Scientist: A tyrosine sits on a helix of our target, a HAD hydrolase-like protein from Campylobacterales, among phenylalanines, leucines and glutamates. We start with a nanobody against that surface, numbering both chains sequentially rather than by an antibody scheme.

Target: MINIENIKNIIFDFDGVILDSVELKTQSFAELFKEFTKNKVQELVKYHIQNCGISRYHKIQYFFENILCEEISDKEILNYAKLYSQLTKEKI

Starting nanobody: DVQLVESGGGLVHPGGSLRLSCAASGRSFSRYNMGWFRQAPGKDREFVAAIRRSDGSTYYADSVQGRFTISRDNDKNSVYLQMNSLKPEDTAVYYCAAVRLPLSFDDESQYVYWGRGTQVTVSS

Colleague: That tyrosine is Y80. Every structure and binding change here is computed, not measured. Each variant mutates the nanobody and is compared with the reference, the best design so far.

Scientist: Does Y to H at position 113, in CDR3, raise, lower or preserve binding?

Colleague: It lowers predicted binding sharply. The tyrosine hydrogen-bonds to target S73 and rests against E76. The variant has no reliable pose, so I can only infer that the shorter histidine cannot do both jobs.

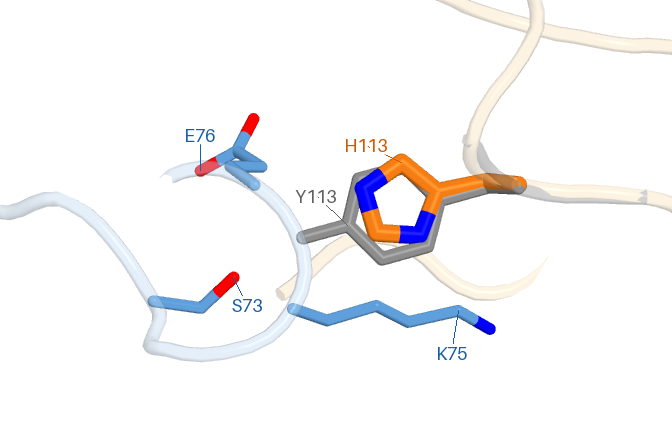
Y to H at position 113, overlaid on the reference pose, with the old side chain gray, the new one orange and target S73, K75 and E76 blue. Each close-up shows one of several predicted models, with close polar atoms joined by dashes; the description keeps to bonds found in a majority of the models.

Scientist: How does R to D at position 52, in CDR2, affect the favourability of binding?

Colleague: It goes down steeply in the prediction. The arginine only grazes target E35, and the variant cannot be placed with confidence. Putting a negative charge near that glutamate plausibly causes repulsion.

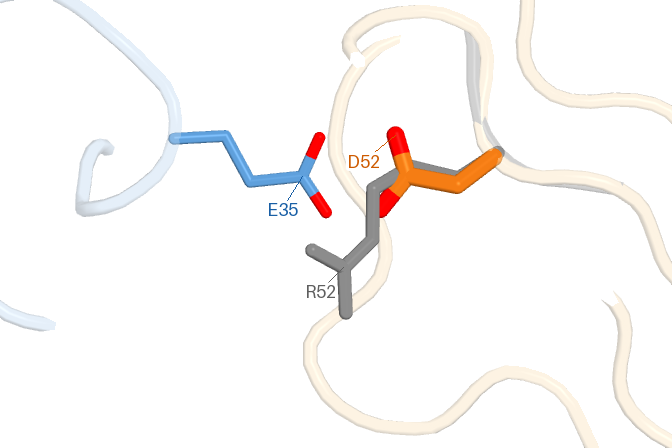
R to D at position 52, overlaid on the reference pose near target E35.

Scientist: How would L to F at position 101, in CDR3, change engagement?

Colleague: It weakens modelled engagement. The leucine nestles against target F33, F36 and Y80. Phenylalanine is also hydrophobic but may be too bulky there, though no dependable pose confirms it.

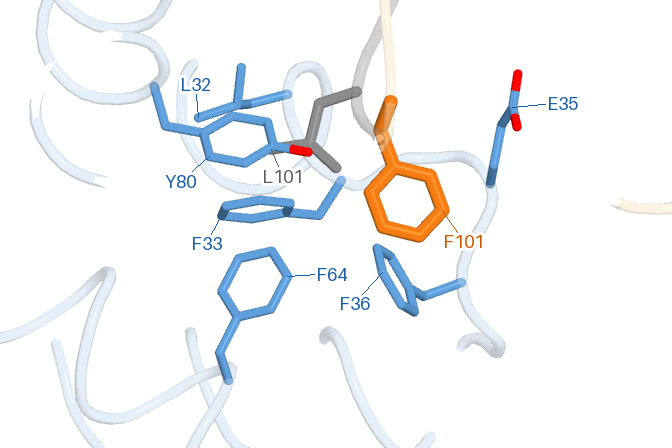
L to F at position 101, with target F33, F36 and Y80.

Scientist: What does R to M at position 100, also in CDR3, do to binding?

Colleague: It lowers predicted binding. The arginine forms salt bridges with target E70 and E76, hydrogen-bonds to the E71 backbone and lies against F64 and Y80. Methionine's placement is uncertain, but its neutral side chain cannot supply those salt bridges.

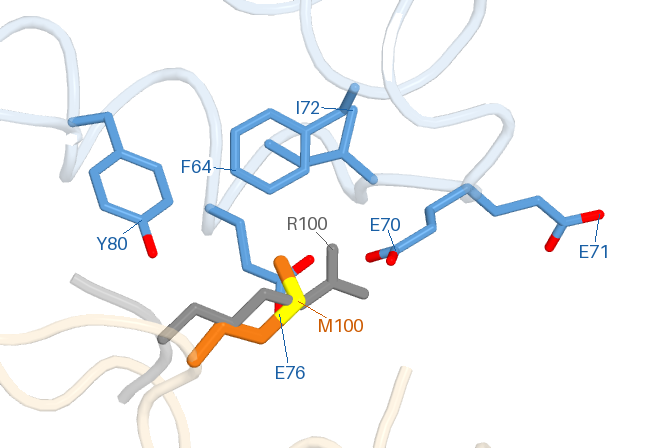
R to M at position 100, with target F64, E70, E71, E76 and Y80.

Scientist: Is binding more or less favourable with Y to V at position 113?

Colleague: Much less, by the prediction, and no clear pose emerges. Valine has neither the hydroxyl for target S73 nor the ring to cover E76. Together with histidine, it suggests that tyrosine's reach matters.

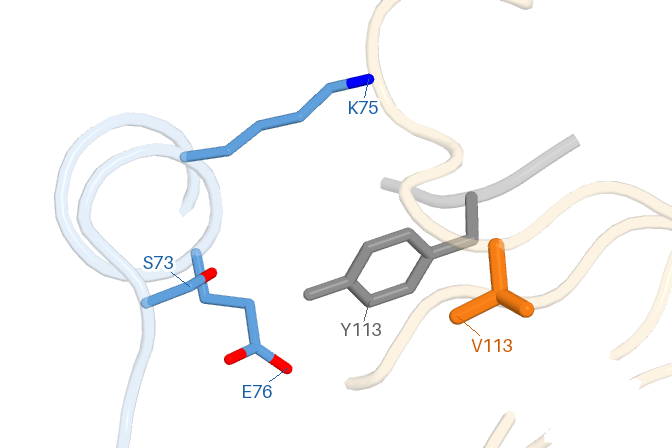
Y to V at position 113, with target S73, K75 and E76.

Scientist: How does engagement respond to Y to V at position 32, in CDR1?

Colleague: It is predicted to weaken. This tyrosine touches target E76 and hydrogen-bonds to it. A short, nonpolar valine probably suits that acidic neighbour less well, although the variant's pose is unresolved.

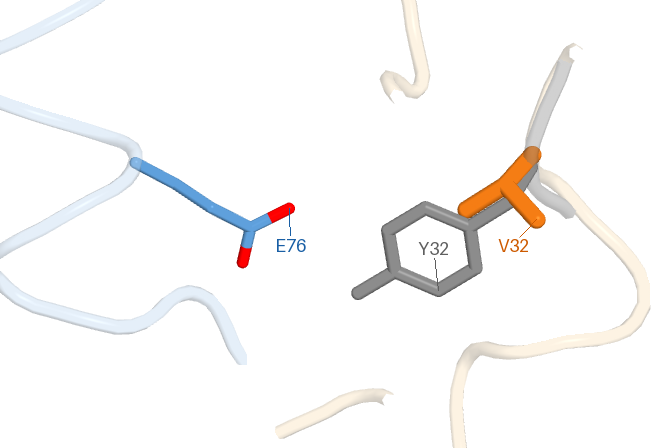
Y to V at position 32, with target E76.

Scientist: Does L to I at position 103, in CDR3, alter binding?

Colleague: It lowers computed binding. Leucine contacts target L83 and L87, whereas isoleucine contacts L32 and L87, and the nanobody's L101 loses touch with target F33. Branching closer to the backbone may disturb how the loop sits.

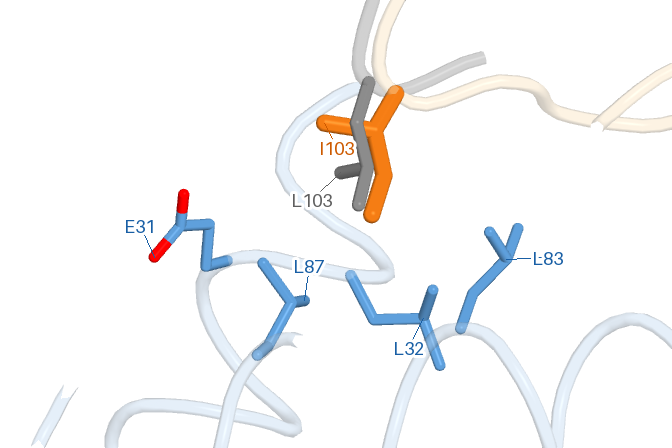
L to I at position 103, with target L32, L83 and L87.

Scientist: What happens to favourability with R to S at position 100?

Colleague: It goes down in the model, with no trustworthy pose. Serine is short and uncharged, unable to form salt bridges with target E70 and E76. Since methionine also falls short, arginine's charged tip seems to matter.

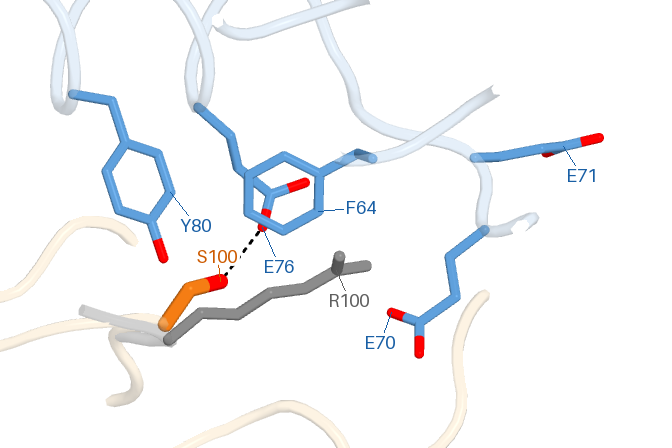
R to S at position 100, with target F64, E70, E76 and Y80.

Scientist: How would P to L at position 102, in CDR3, change engagement?

Colleague: It strengthens predicted engagement, and this variant becomes the reference. Proline only brushes target E35, and leucine makes no lasting contact. Elsewhere, nanobody Y113 gains a hydrogen bond to target E76 as nanobody Y32 loses its own, and the backbone bond to target N79 passes from nanobody Q110 to S109. Nanobody R100 also stops leaning on target Y80. Removing proline's constraint may let the loop settle differently.

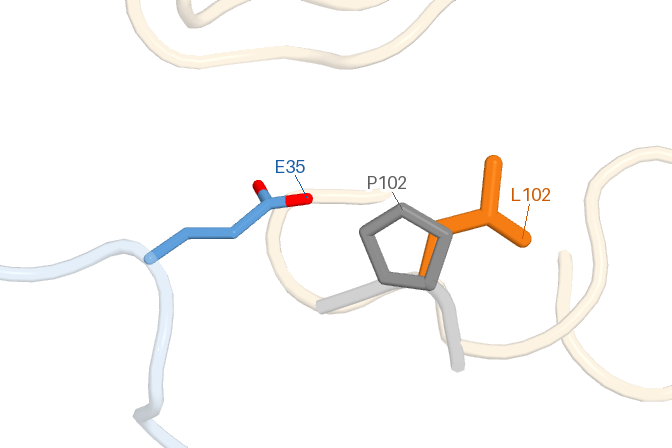
P to L at position 102, with target E35.

Scientist: Does S to R at position 104, in CDR3, raise or lower binding?

Colleague: It roughly preserves predicted binding, so the reference stays. Serine has no stable partner, while arginine forms a salt bridge with target E90. The cost of ordering and desolvating that side chain may offset the attraction.

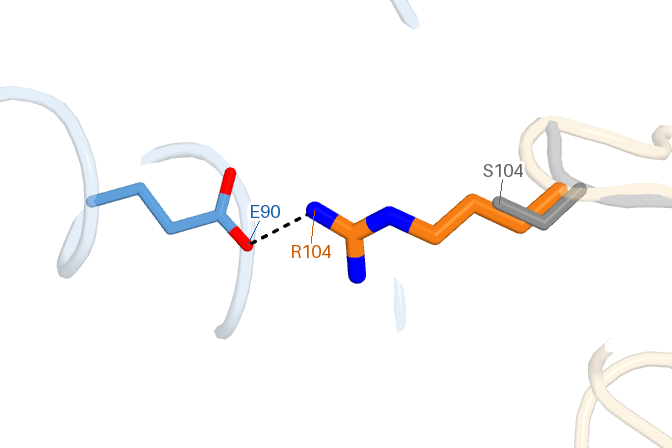
S to R at position 104, with target E90.

Scientist: How is favourability affected by V to T at position 99, in CDR3?

Colleague: It goes up in the prediction, making this the reference. Valine rests against target Y80, and threonine, similar in shape but carrying a hydroxyl, hydrogen-bonds to it. Nanobody R100 and V112 also gain packing against Y80, so the bond may help seat the loop around that ring.

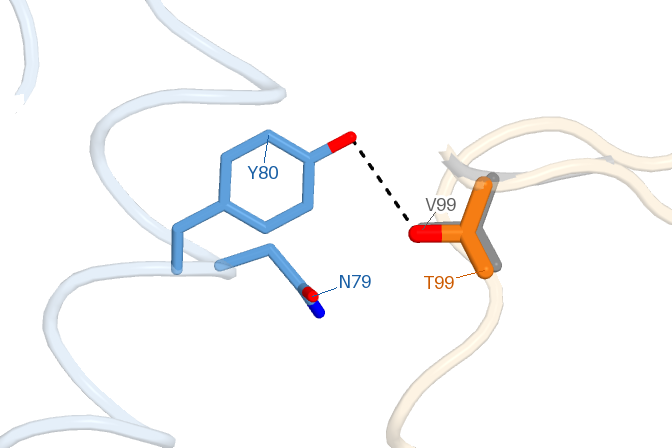
V to T at position 99, with target N79 and Y80.

Scientist: On this reference, would S to R at position 104 change engagement?

Colleague: It leaves modelled engagement essentially unchanged and is not kept. Arginine again pairs with target E90 where serine has no steady contact. An extra salt bridge need not improve an interface.

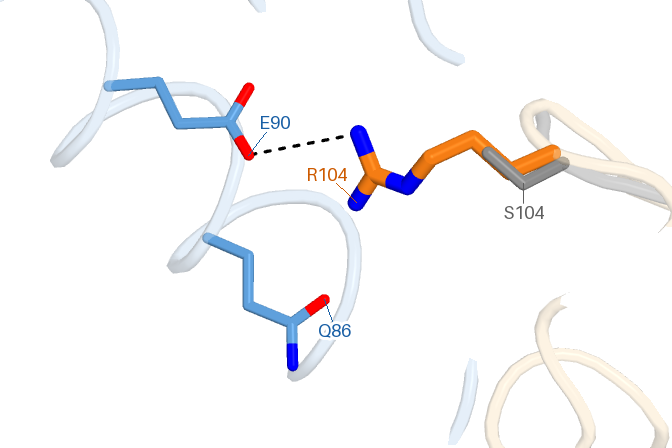
S to R at position 104, with target Q86 and E90.

Scientist: And what does L to F at position 101 do to binding now?

Colleague: It lowers predicted binding greatly. Both side chains contact target L32, F33, F36, F64 and Y80, but with phenylalanine the nanobody's T99 loses its hydrogen bond to Y80. The larger ring may crowd this hydrophobic patch and spoil the neighbouring geometry.

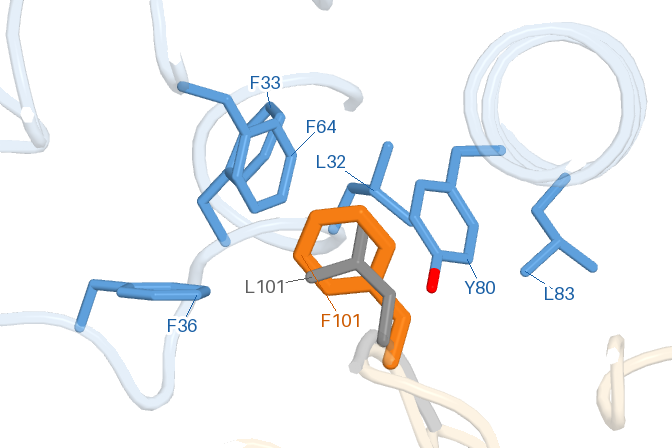
L to F at position 101, with target L32, F33, F36, F64 and Y80.

Scientist: How does favourability change with S to R at position 54, L to P at position 101 and Y to I at position 113 together?

Colleague: It is predicted to drop steeply, with no credible pose. The serine, in CDR2, hardly meets target E35, but the leucine occupies the hydrophobic patch and the tyrosine hydrogen-bonds to target S73 and E76. Losing either could be costly, though the mutations' effects cannot be separated.

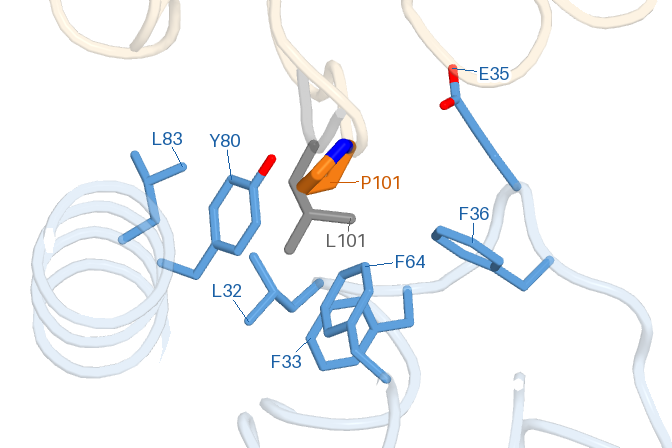
L to P at position 101, with target L32, F33, F36, F64 and Y80.

Scientist: How would S to K at position 54, alone, change engagement?

Colleague: It leaves predicted engagement about the same, so serine stays. Lysine turns a glancing contact with target E35 into packing but forms no salt bridge, which may be why its charge adds little.

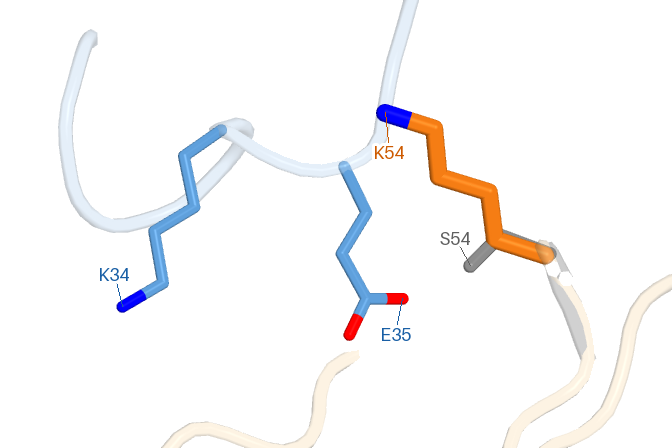
S to K at position 54, with target K34 and E35.

Scientist: Does combining R to N at position 31, S to E at position 109 and V to H at position 112 raise or lower binding?

Colleague: It lowers computed binding substantially. In the reference, the CDR1 arginine forms a salt bridge with target E70. In CDR3, the serine's backbone bonds to target N79, and the valine lies against K75, E76, N79 and Y80. A more negative binder may suit this acidic site poorly, and histidine may not fit, but the pose is uncertain and no single mutation can be blamed.

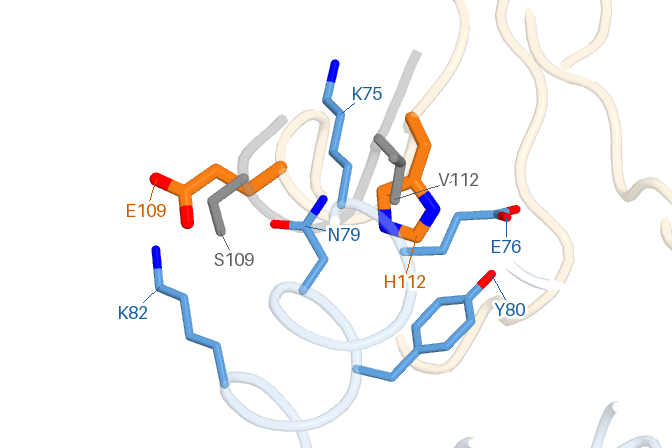
V to H at position 112 and S to E at position 109, with target K75, E76, N79 and Y80.

Scientist: What happens to favourability with R to Y at position 27, L to V at position 101 and S to F at position 109?

Colleague: It goes up in the model, and all three mutations enter the reference. In CDR1, tyrosine lies against target E71, where the arginine by now has no stable contact. Valine keeps leucine's contacts with target L32, F33, F36 and Y80 but not F64, and phenylalanine keeps serine's backbone bond to target N79. Nanobody R100 loses its packing against target Y80. The new tyrosine contact may help, but the gain belongs to the combination.

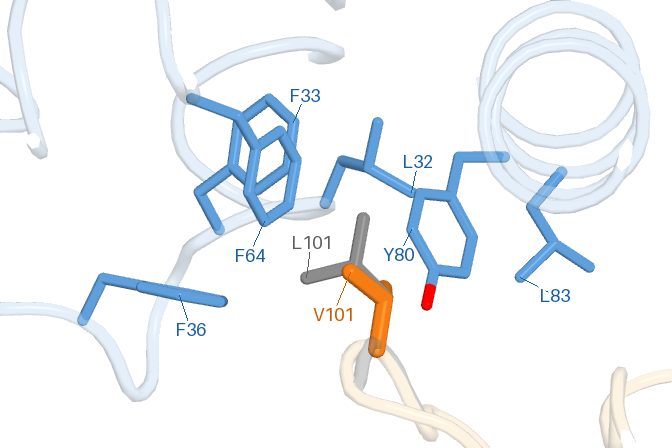
L to V at position 101, with target L32, F33, F36, F64 and Y80.

Scientist: How would V to R at position 101, L to Y at position 103 and V to E at position 112 change engagement?

Colleague: They weaken predicted engagement severely, leaving no reliable pose. The original side chains all provide nonpolar packing. Plausibly, arginine brings charge into the hydrophobic patch, tyrosine crowds target L32 and L87, and glutamate repels target E76, but their separate contributions are unknown.

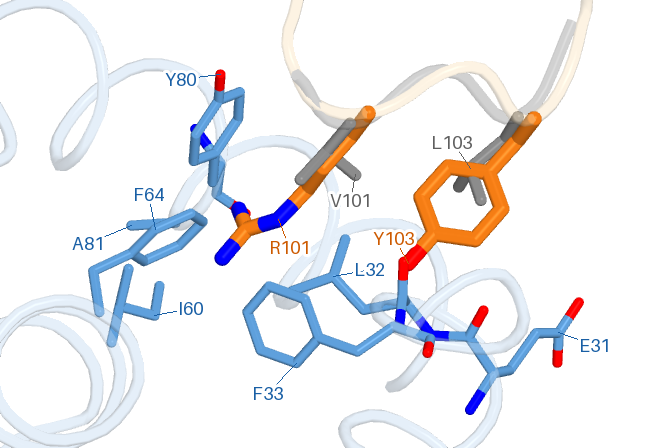
V to R at position 101 and L to Y at position 103, overlaid on the reference pose near target L32, F33, F64 and Y80.

Scientist: Does T to N at position 99 raise, lower or preserve binding?

Colleague: It lowers predicted binding. Asparagine keeps the hydrogen bond to target Y80, touches its ring and adds a bond to N79. However, nanobody L103 loses contact with target L32, and nanobody V112 with target Y80. The longer side chain may gain its contacts at its neighbours' expense.

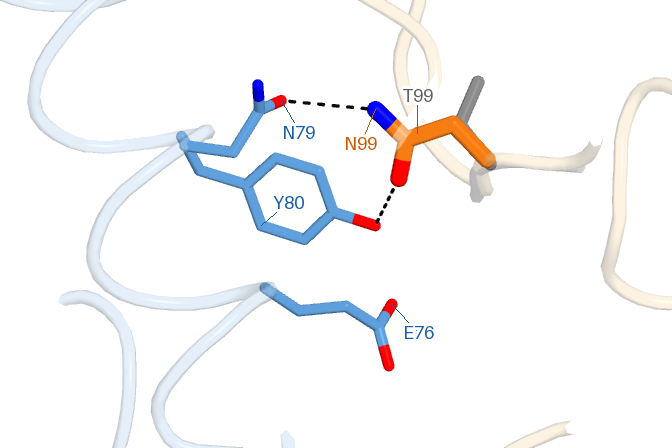
T to N at position 99, with target E76, N79 and Y80.

Scientist: Which design comes out best overall?

Colleague: The one carrying R to Y at position 27, V to T at position 99, L to V at position 101, P to L at position 102 and S to F at position 109. Its predicted binding is far better than the starting nanobody's, and its interface is modelled with confidence.

Final nanobody: DVQLVESGGGLVHPGGSLRLSCAASGYSFSRYNMGWFRQAPGKDREFVAAIRRSDGSTYYADSVQGRFTISRDNDKNSVYLQMNSLKPEDTAVYYCAATRVLLSFDDEFQYVYWGRGTQVTVSS

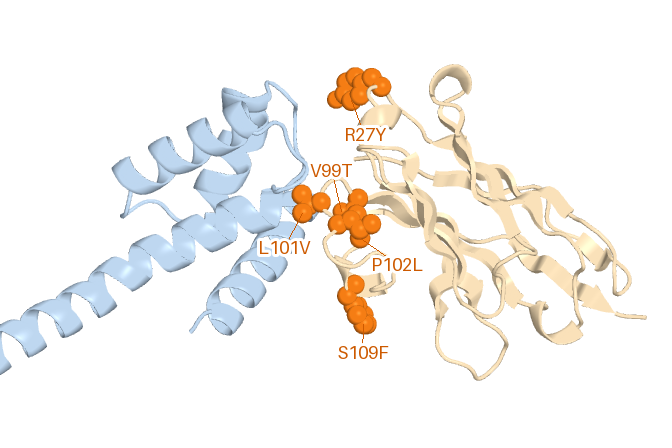
The final complex, with the target pale blue, the nanobody pale orange and side chains that differ from the start as orange spheres.

Scientist: So what does this target want from a binder?

Colleague: The predictions favour a CDR3 fitted closely around target Y80. That means threonine at position 99 to hydrogen-bond to it, arginine at 100 for target E70 and E76, and tyrosine at 113 for target S73 and E76. Modest aliphatic side chains supply the packing: valine or leucine at 101, leucine at 103 and valine at 112. Leucine is preferred to proline at 102, apparently for the loop's shape. Around this core, nanobody R31 and R52 pair with target E70 and E35, and nanobody Y27 rests on target E71.

The predictions argue against phenylalanine at 101, isoleucine at 103, asparagine at 99, valine at 32, an acid at 52, and giving up the nanobody's R100 or Y113. Added positive charge at 54 or 104 brings no clear predicted gain, so judge a new contact by how the whole interface fits around it.